# Reading a minibinder interface on a CBS domain protein

The binder covers a patch of greasy helix surfaces and neighboring strands, edged with charged side chains, on a CBS domain-containing protein from Pseudomonadota. It is a 65-residue minibinder with two helices joined by a long loop.

Target: MNELVRDWMTATVITVAPTTTIDEADDLMQSRGIRRLAVIEDNLLAGIVSQGDIRAAKATASADLGDFRHTPTVGAIMTPNPITIPESASVALAAKTMLQLKLSGLPVVNQAGEMRGILSESDLFRFIVELAKGQEHRNAASTVSRVA

Starting binder: MSLSEMSLKERLELAEELLEVFKAALESGDKPSDFQGKRITEEDFIEAIKIVAKWKKAVEEEEAQ

Folding the sequences together gives this model.
Amino acid sequence: MNELVRDWMTATVITVAPTTTIDEADDLMQSRGIRRLAVIEDNLLAGIVSQGDIRAAKATASADLGDFRHTPTVGAIMTPNPITIPESASVALAAKTMLQLKLSGLPVVNQAGEMRGILSESDLFRFIVELAKGQEHRNAASTVSRVA
Amino acid sequence: MSLSEMSLKERLELAEELLEVFKAALESGDKPSDFQGKRITEEDFIEAIKIVAKWKKAVEEEEAQ
């Protein structure tokens, strides 16, 4: 398996900070049509927050009108140490991970744990289409991997 | 880790794994994407099936040589 995640990932990612409130994260998820957000602190992927996490937290804080109590932050409720894929990993490994764990996207990190992008099902579709265009696909070391 | 080239057989094996990812994605219905990723469509999946079928035929012809 010779194609790298970094060559096919989406590098621009919608993220939040640990200090983002759950209300702000919920609004963002609804407006952008997404159900998980990466939580970034100091360029590092600190965790993942989901719609389910926010829903559960809102249920716990049901009396909180934001008037006299602070709204919980995503940092307080996120899942730390999320499942990721290294940017240097093969697309094959990423696809197997997505299938086995029933994920539609994976956060992509470098060796230092900094978030580099996401790899999604639409990225994988674009990948298979590009493979079909060339029998001797130059994606081995030649396209974006020359940057590596 | 990273290697530079994939054989036709290796490409076929990866493509078959991707079809399973796409099938699972369509079976999830109208769920939002995990992140900002776009959901694939039925047209995308049909196209992927055609690609894999063409590659399977090419592999079979090569092995028959």

Every structure and binding effect here is a computational prediction, and none is measured. Each mutant is built from the current lead, initially the starting binder, and compared with it. Changes and positions always refer to the binder.

## 1. The N-terminus and first helix

Problem: What follows from S to G at position 2, L to M at 3, L to V at 18 and E to D at 20?

Solution: Predicted affinity decreases, and the changes are dropped. Positions 2 and 3 hardly engage the target, and D20 still meets target L99. The shorter V18 keeps target L124 and I128 but loses F127. Thinner hydrophobic packing is a plausible cause, though no change is isolated.

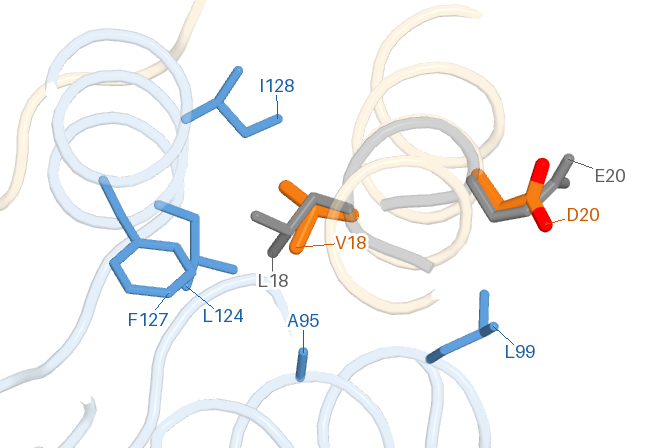
L to V at 18 and E to D at 20 with target L99, L124 and F127, showing old side chains gray, new ones orange and the target blue. In every panel, a dashed line is a polar contact in that particular model; the description keeps to bonds found in a majority of the models.

## 2. Position 8

Problem: Does L to F at position 8, in the first helix, matter?

Solution: The prediction is about level, so L stays. The ring reaches target Q135 and R138, where leucine has no steady partner, but binder I51 loses target A132. Added contact need not bring added benefit.

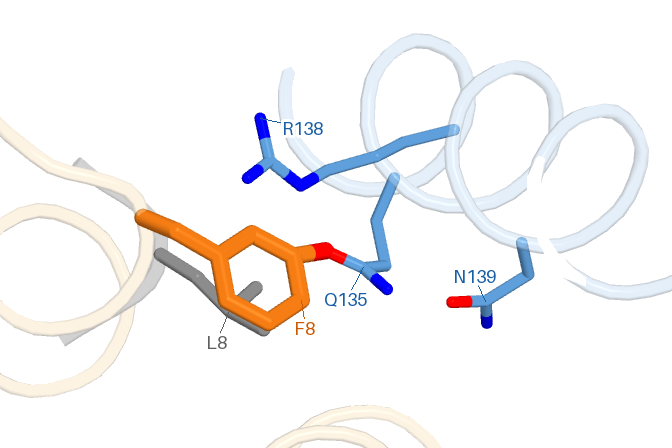
L to F at 8 with target Q135, R138 and N139.

## 3. Position 22

Problem: How does the first helix take F to L at position 22?

Solution: Predicted affinity is essentially unchanged, and F remains. Leucine keeps target F125 and I128 while trading L124 for E121, suggesting that this greasy patch does not require a ring.

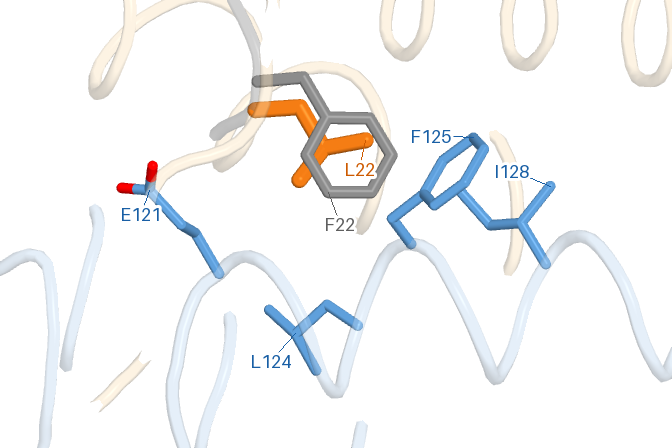
F to L at 22 with target E121, L124, F125 and I128.

## 4. Position 11

Problem: With the charge conserved, what does R to K at position 11 do?

Solution: Predicted affinity increases, making this the current lead. Arginine's hydrogen bond to the backbone of target G134 gives way to one from lysine to target Q135, and binder K54 gains a salt bridge with target E136. These bonds may outweigh lysine's closeness to the like-charged target R138.

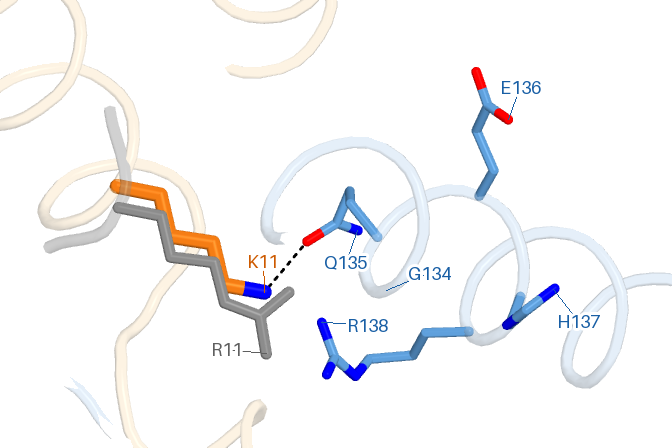
R to K at 11 with target G134, Q135 and R138.

## 5. Both helices and the loop

Problem: What comes of E to D at position 20, F to V at 35, I to M at 40 and W to Y at 55?

Solution: The mutant scores far below the current lead and is discarded. It cannot be placed reliably on the target, so its contacts are unknown. Valine may be too small to replace F35, which nestles among target L37, I48, P107 and I118, but any of the changes could contribute.

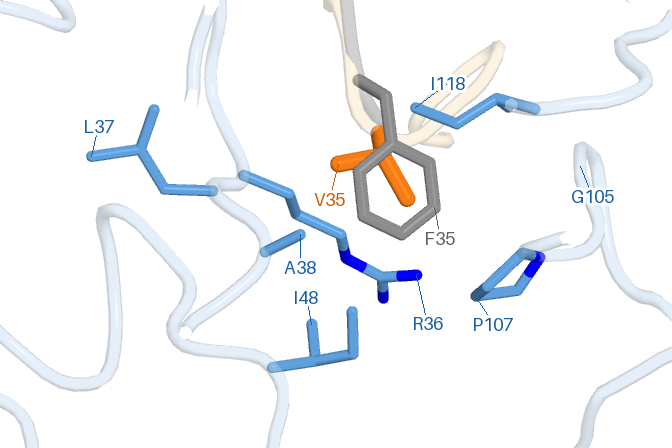
F to V at 35 with target L37, I48, P107 and I118.

## 6. Position 54

Problem: How does the second helix respond to K to F at position 54?

Solution: A large predicted loss follows, so K stays. The salt bridge to target E136 disappears, and the ring only grazes target N139. Hydrogen bonds from binder K11 and S33 also vanish, so the cost may reflect a wider disturbance.

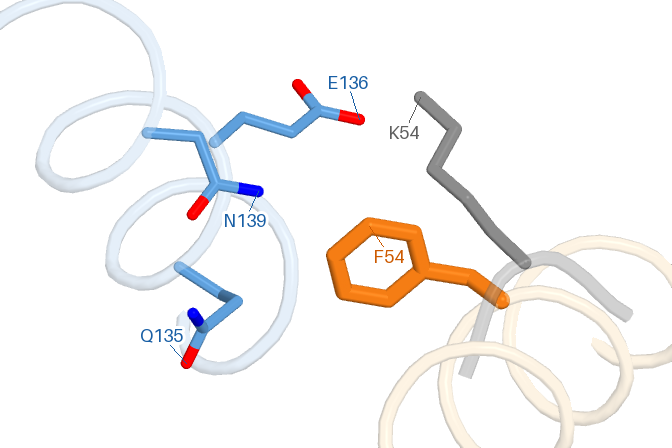
K to F at 54 with target Q135, E136 and N139.

## 7. Positions 17, 33, 35 and 51

Problem: What happens with E to Y at position 17, S to V at 33, F to E at 35 and I to M at 51?

Solution: Predicted affinity decreases sharply, and nothing is kept. No trustworthy bound structure emerges. Burying a charge in the hydrophobic pocket of binder F35 would be costly, although the other changes may share the blame.

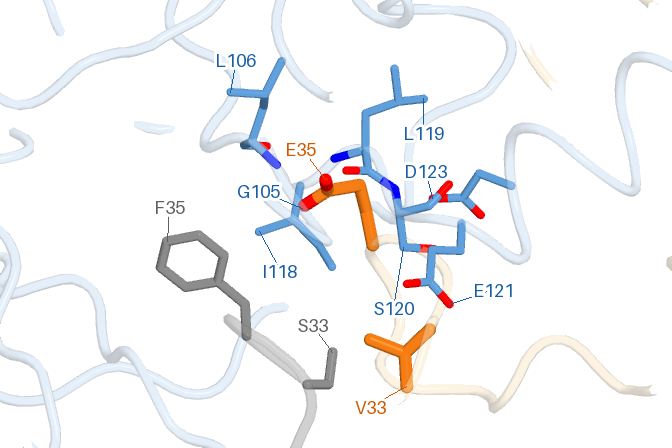
F to E at 35 and S to V at 33, overlaid on the earlier design's pose, with target G105, L106 and I118.

## 8. Position 35

Problem: What is the effect of F to L at position 35 alone?

Solution: The mutant comes out behind in the prediction and is set aside. Of the pocket's walls, leucine touches only target I118, and binder S33 and D34 lose backbone hydrogen bonds to target R35 and R36. A large ring probably both fills the pocket and steadies the loop.

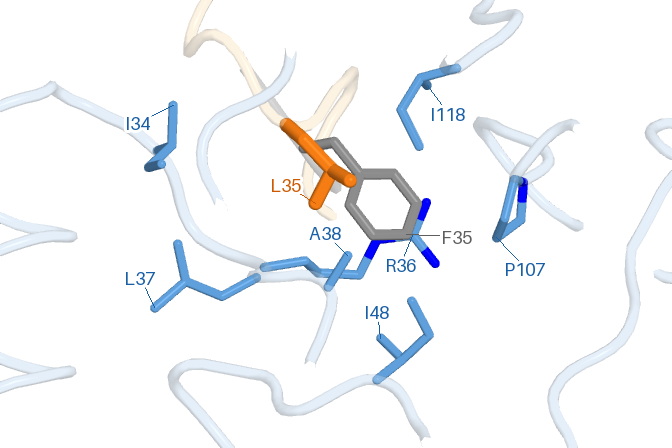
F to L at 35 with target R36, L37, I48 and I118.

## 9. Along the loop

Problem: How does the loop handle P to L at position 32, D to S at 34, F to W at 35 and K to R at 38?

Solution: The prediction barely moves, and the current lead stands. W35 fills most of the pocket, L32 still meets target R35, and R38 keeps the backbone bond to target S122. S34 gives up aspartate's salt bridges to target R35 and R36 and its hydrogen bonds around S104. The contacts do not explain why that costs so little.

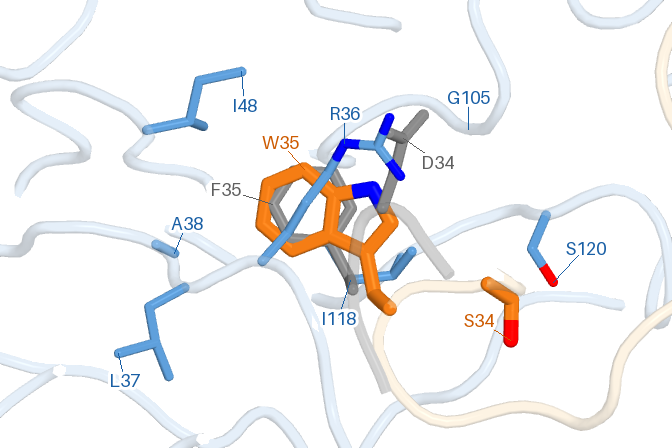
F to W at 35 and D to S at 34 with target R36, I48, G105 and I118.

## 10. Positions 4, 20, 35 and 36

Problem: What results from S to A at position 4, E to R at 20, F to W at 35 and Q to L at 36?

Solution: The predicted loss is large, and the set is dropped. A4 only brushes target E3, R20 leaves target L99, and W35 stays in the pocket but loses target G105 and P107. L36 rests on target T10, unable to make glutamine's hydrogen bonds to the backbone of target T12 and I14. Those lost bonds may matter, but they are not tested separately.

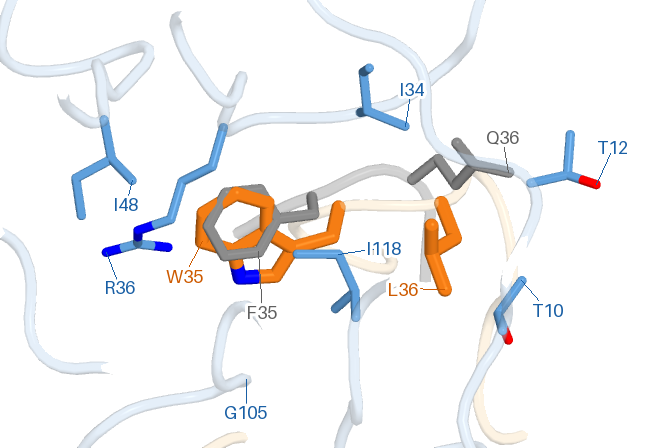
F to W at 35 and Q to L at 36 with target T10, T12, I48 and I118.

## 11. A charge at position 35

Problem: What does F to E at position 35 do by itself?

Solution: It scores below the current lead, so F remains. Glutamate only skims target T10, I118 and S120, and the binder shifts, breaking the bond from its K11 to target Q135. The pocket seems to offer a charge little in return for shedding water.

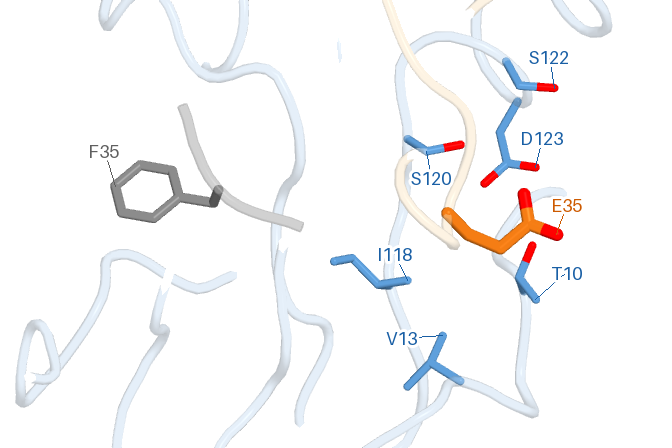
F to E at 35, with the old binder overlaid on the new pose, and target T10, I118 and S120.

## 12. Ring size at position 22

Problem: How does F to W at position 22 fare?

Solution: There is a predicted loss, and the change is discarded. Tryptophan meets target E121 and F125 but loses L124 and I128. The binder shifts, and its L18 leaves target L124 and F127. Since leucine is tolerated here, excess bulk is the likely problem.

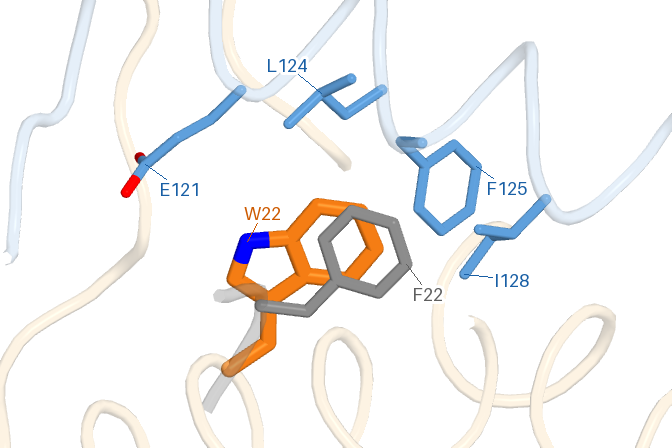
F to W at 22 with target E121, L124, F125 and I128.

## 13. Position 55

Problem: What does W to F at position 55 do in the second helix?

Solution: The mutant comes out ahead in the prediction and becomes the current lead. Both rings lie against target L131, A132 and Q135, so the contacts do not explain the gain. The smaller ring may simply fit more comfortably.

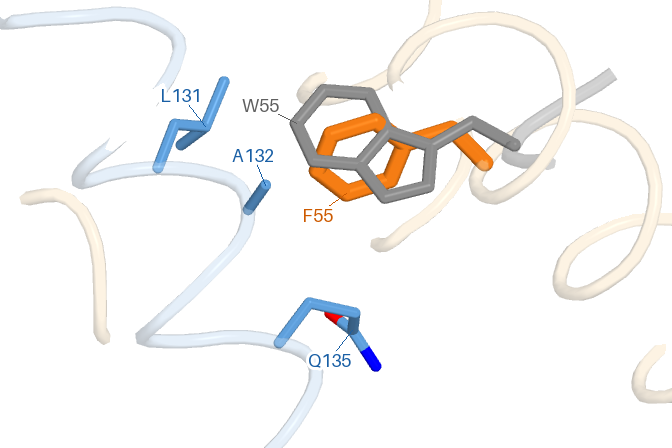
W to F at 55 with target L131, A132 and Q135.

## 14. Ring size at position 35

Problem: What follows from F to W at position 35 alone?

Solution: The two score about alike in the prediction, and F stays. Tryptophan keeps nearly the same pocket, exchanging target L106 for A38. Either aromatic side chain appears to fill it adequately.

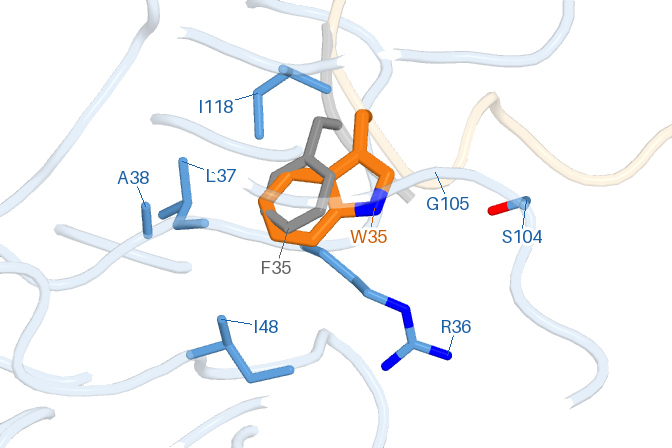
F to W at 35 with target L37, A38, I48 and I118.

## 15. Positions 10, 17, 33 and 54

Problem: What comes of E to R at position 10, E to T at 17, S to G at 33 and K to F at 54?

Solution: A predicted gain makes this the current lead. R10 forms a salt bridge with target E3, where glutamate has no steady partner, and the binder's N-terminus settles against the target's. T17 packs against target A95, while G33 keeps the backbone bond to target R35.

F54 trades its salt bridge for packing against target Q135 and E136. The same change alone brings a large predicted loss in mutant 6, so its effect may depend on its surroundings, or the other changes may compensate. None can take sole credit.

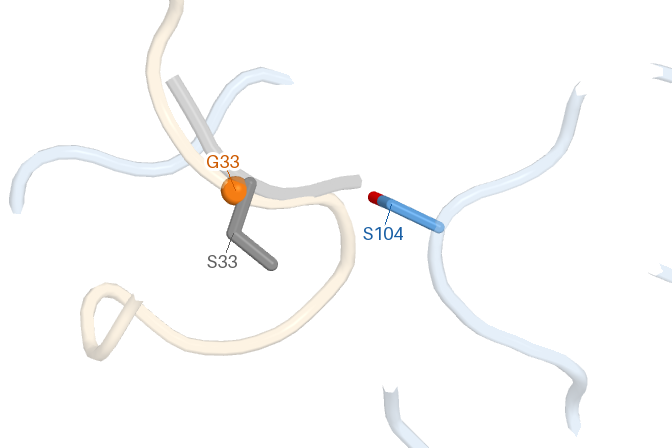
S to G at 33 with target S104.

## 16. The N-terminal region and position 35

Problem: What happens with M to Q at position 1, L to D at 3, R to I at 10 and F to E at 35?

Solution: Predicted affinity decreases, and the changes are dropped. Q1, D3 and I10 lose steady contact, including leucine's packing against target F127 and L131 and arginine's salt bridge to target E3. E35 pairs with target R36 but leaves the hydrophobic pocket, and the new salt bridge apparently cannot repay the combined losses.

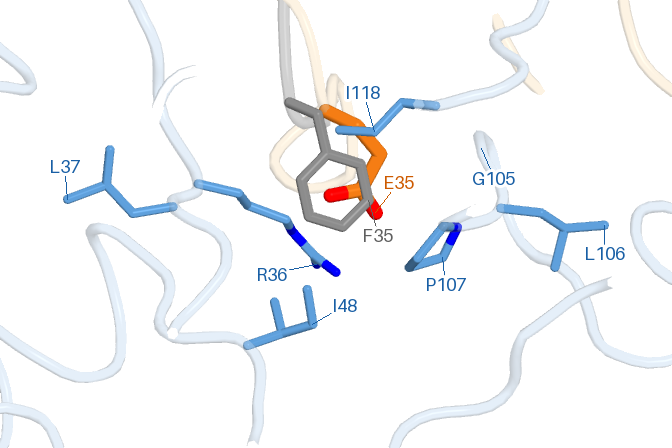
F to E at 35 with target R36, L37, I48 and I118.

## The resulting design

Mutant 15 is the best overall, scoring far above the start with a confidently predicted interface. It carries R10, K11, T17, G33, F54 and F55.

Final binder: MSLSEMSLKRKLELAETLLEVFKAALESGDKPGDFQGKRITEEDFIEAIKIVAFFKKAVEEEEAQ

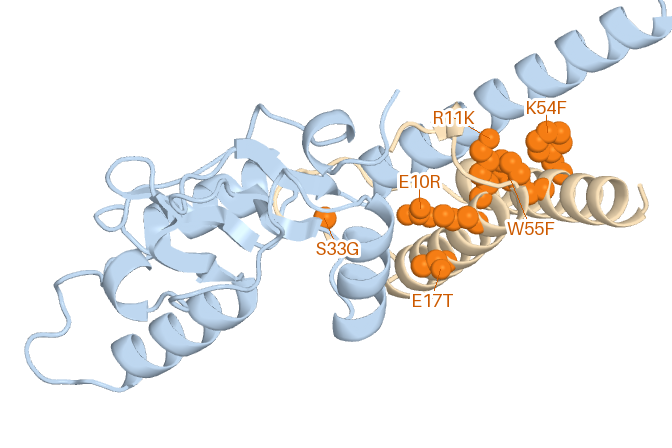
The final complex, with the target pale blue, the binder pale orange and side chains that differ from the start as orange spheres.

## What this target wants

The predictions favor an aromatic anchor, F or W, at position 35, in the pocket lined by target L37, I48, P107 and I118. They also favor hydrophobic cover for the target helix spanning L124 to A132, supplied by binder L14, L18, I51, F or L at 22, and F rather than W at 55.

At the edges, they favor binder K11 beside target Q135 and, as a group, R10, T17, G33 and F54. Binder D34 makes many polar contacts, yet is replaceable in one combination. The changes to avoid, by these predictions, are leucine or glutamate at 35, tryptophan at 22, and removing the salt bridge at 54 with no accompanying change.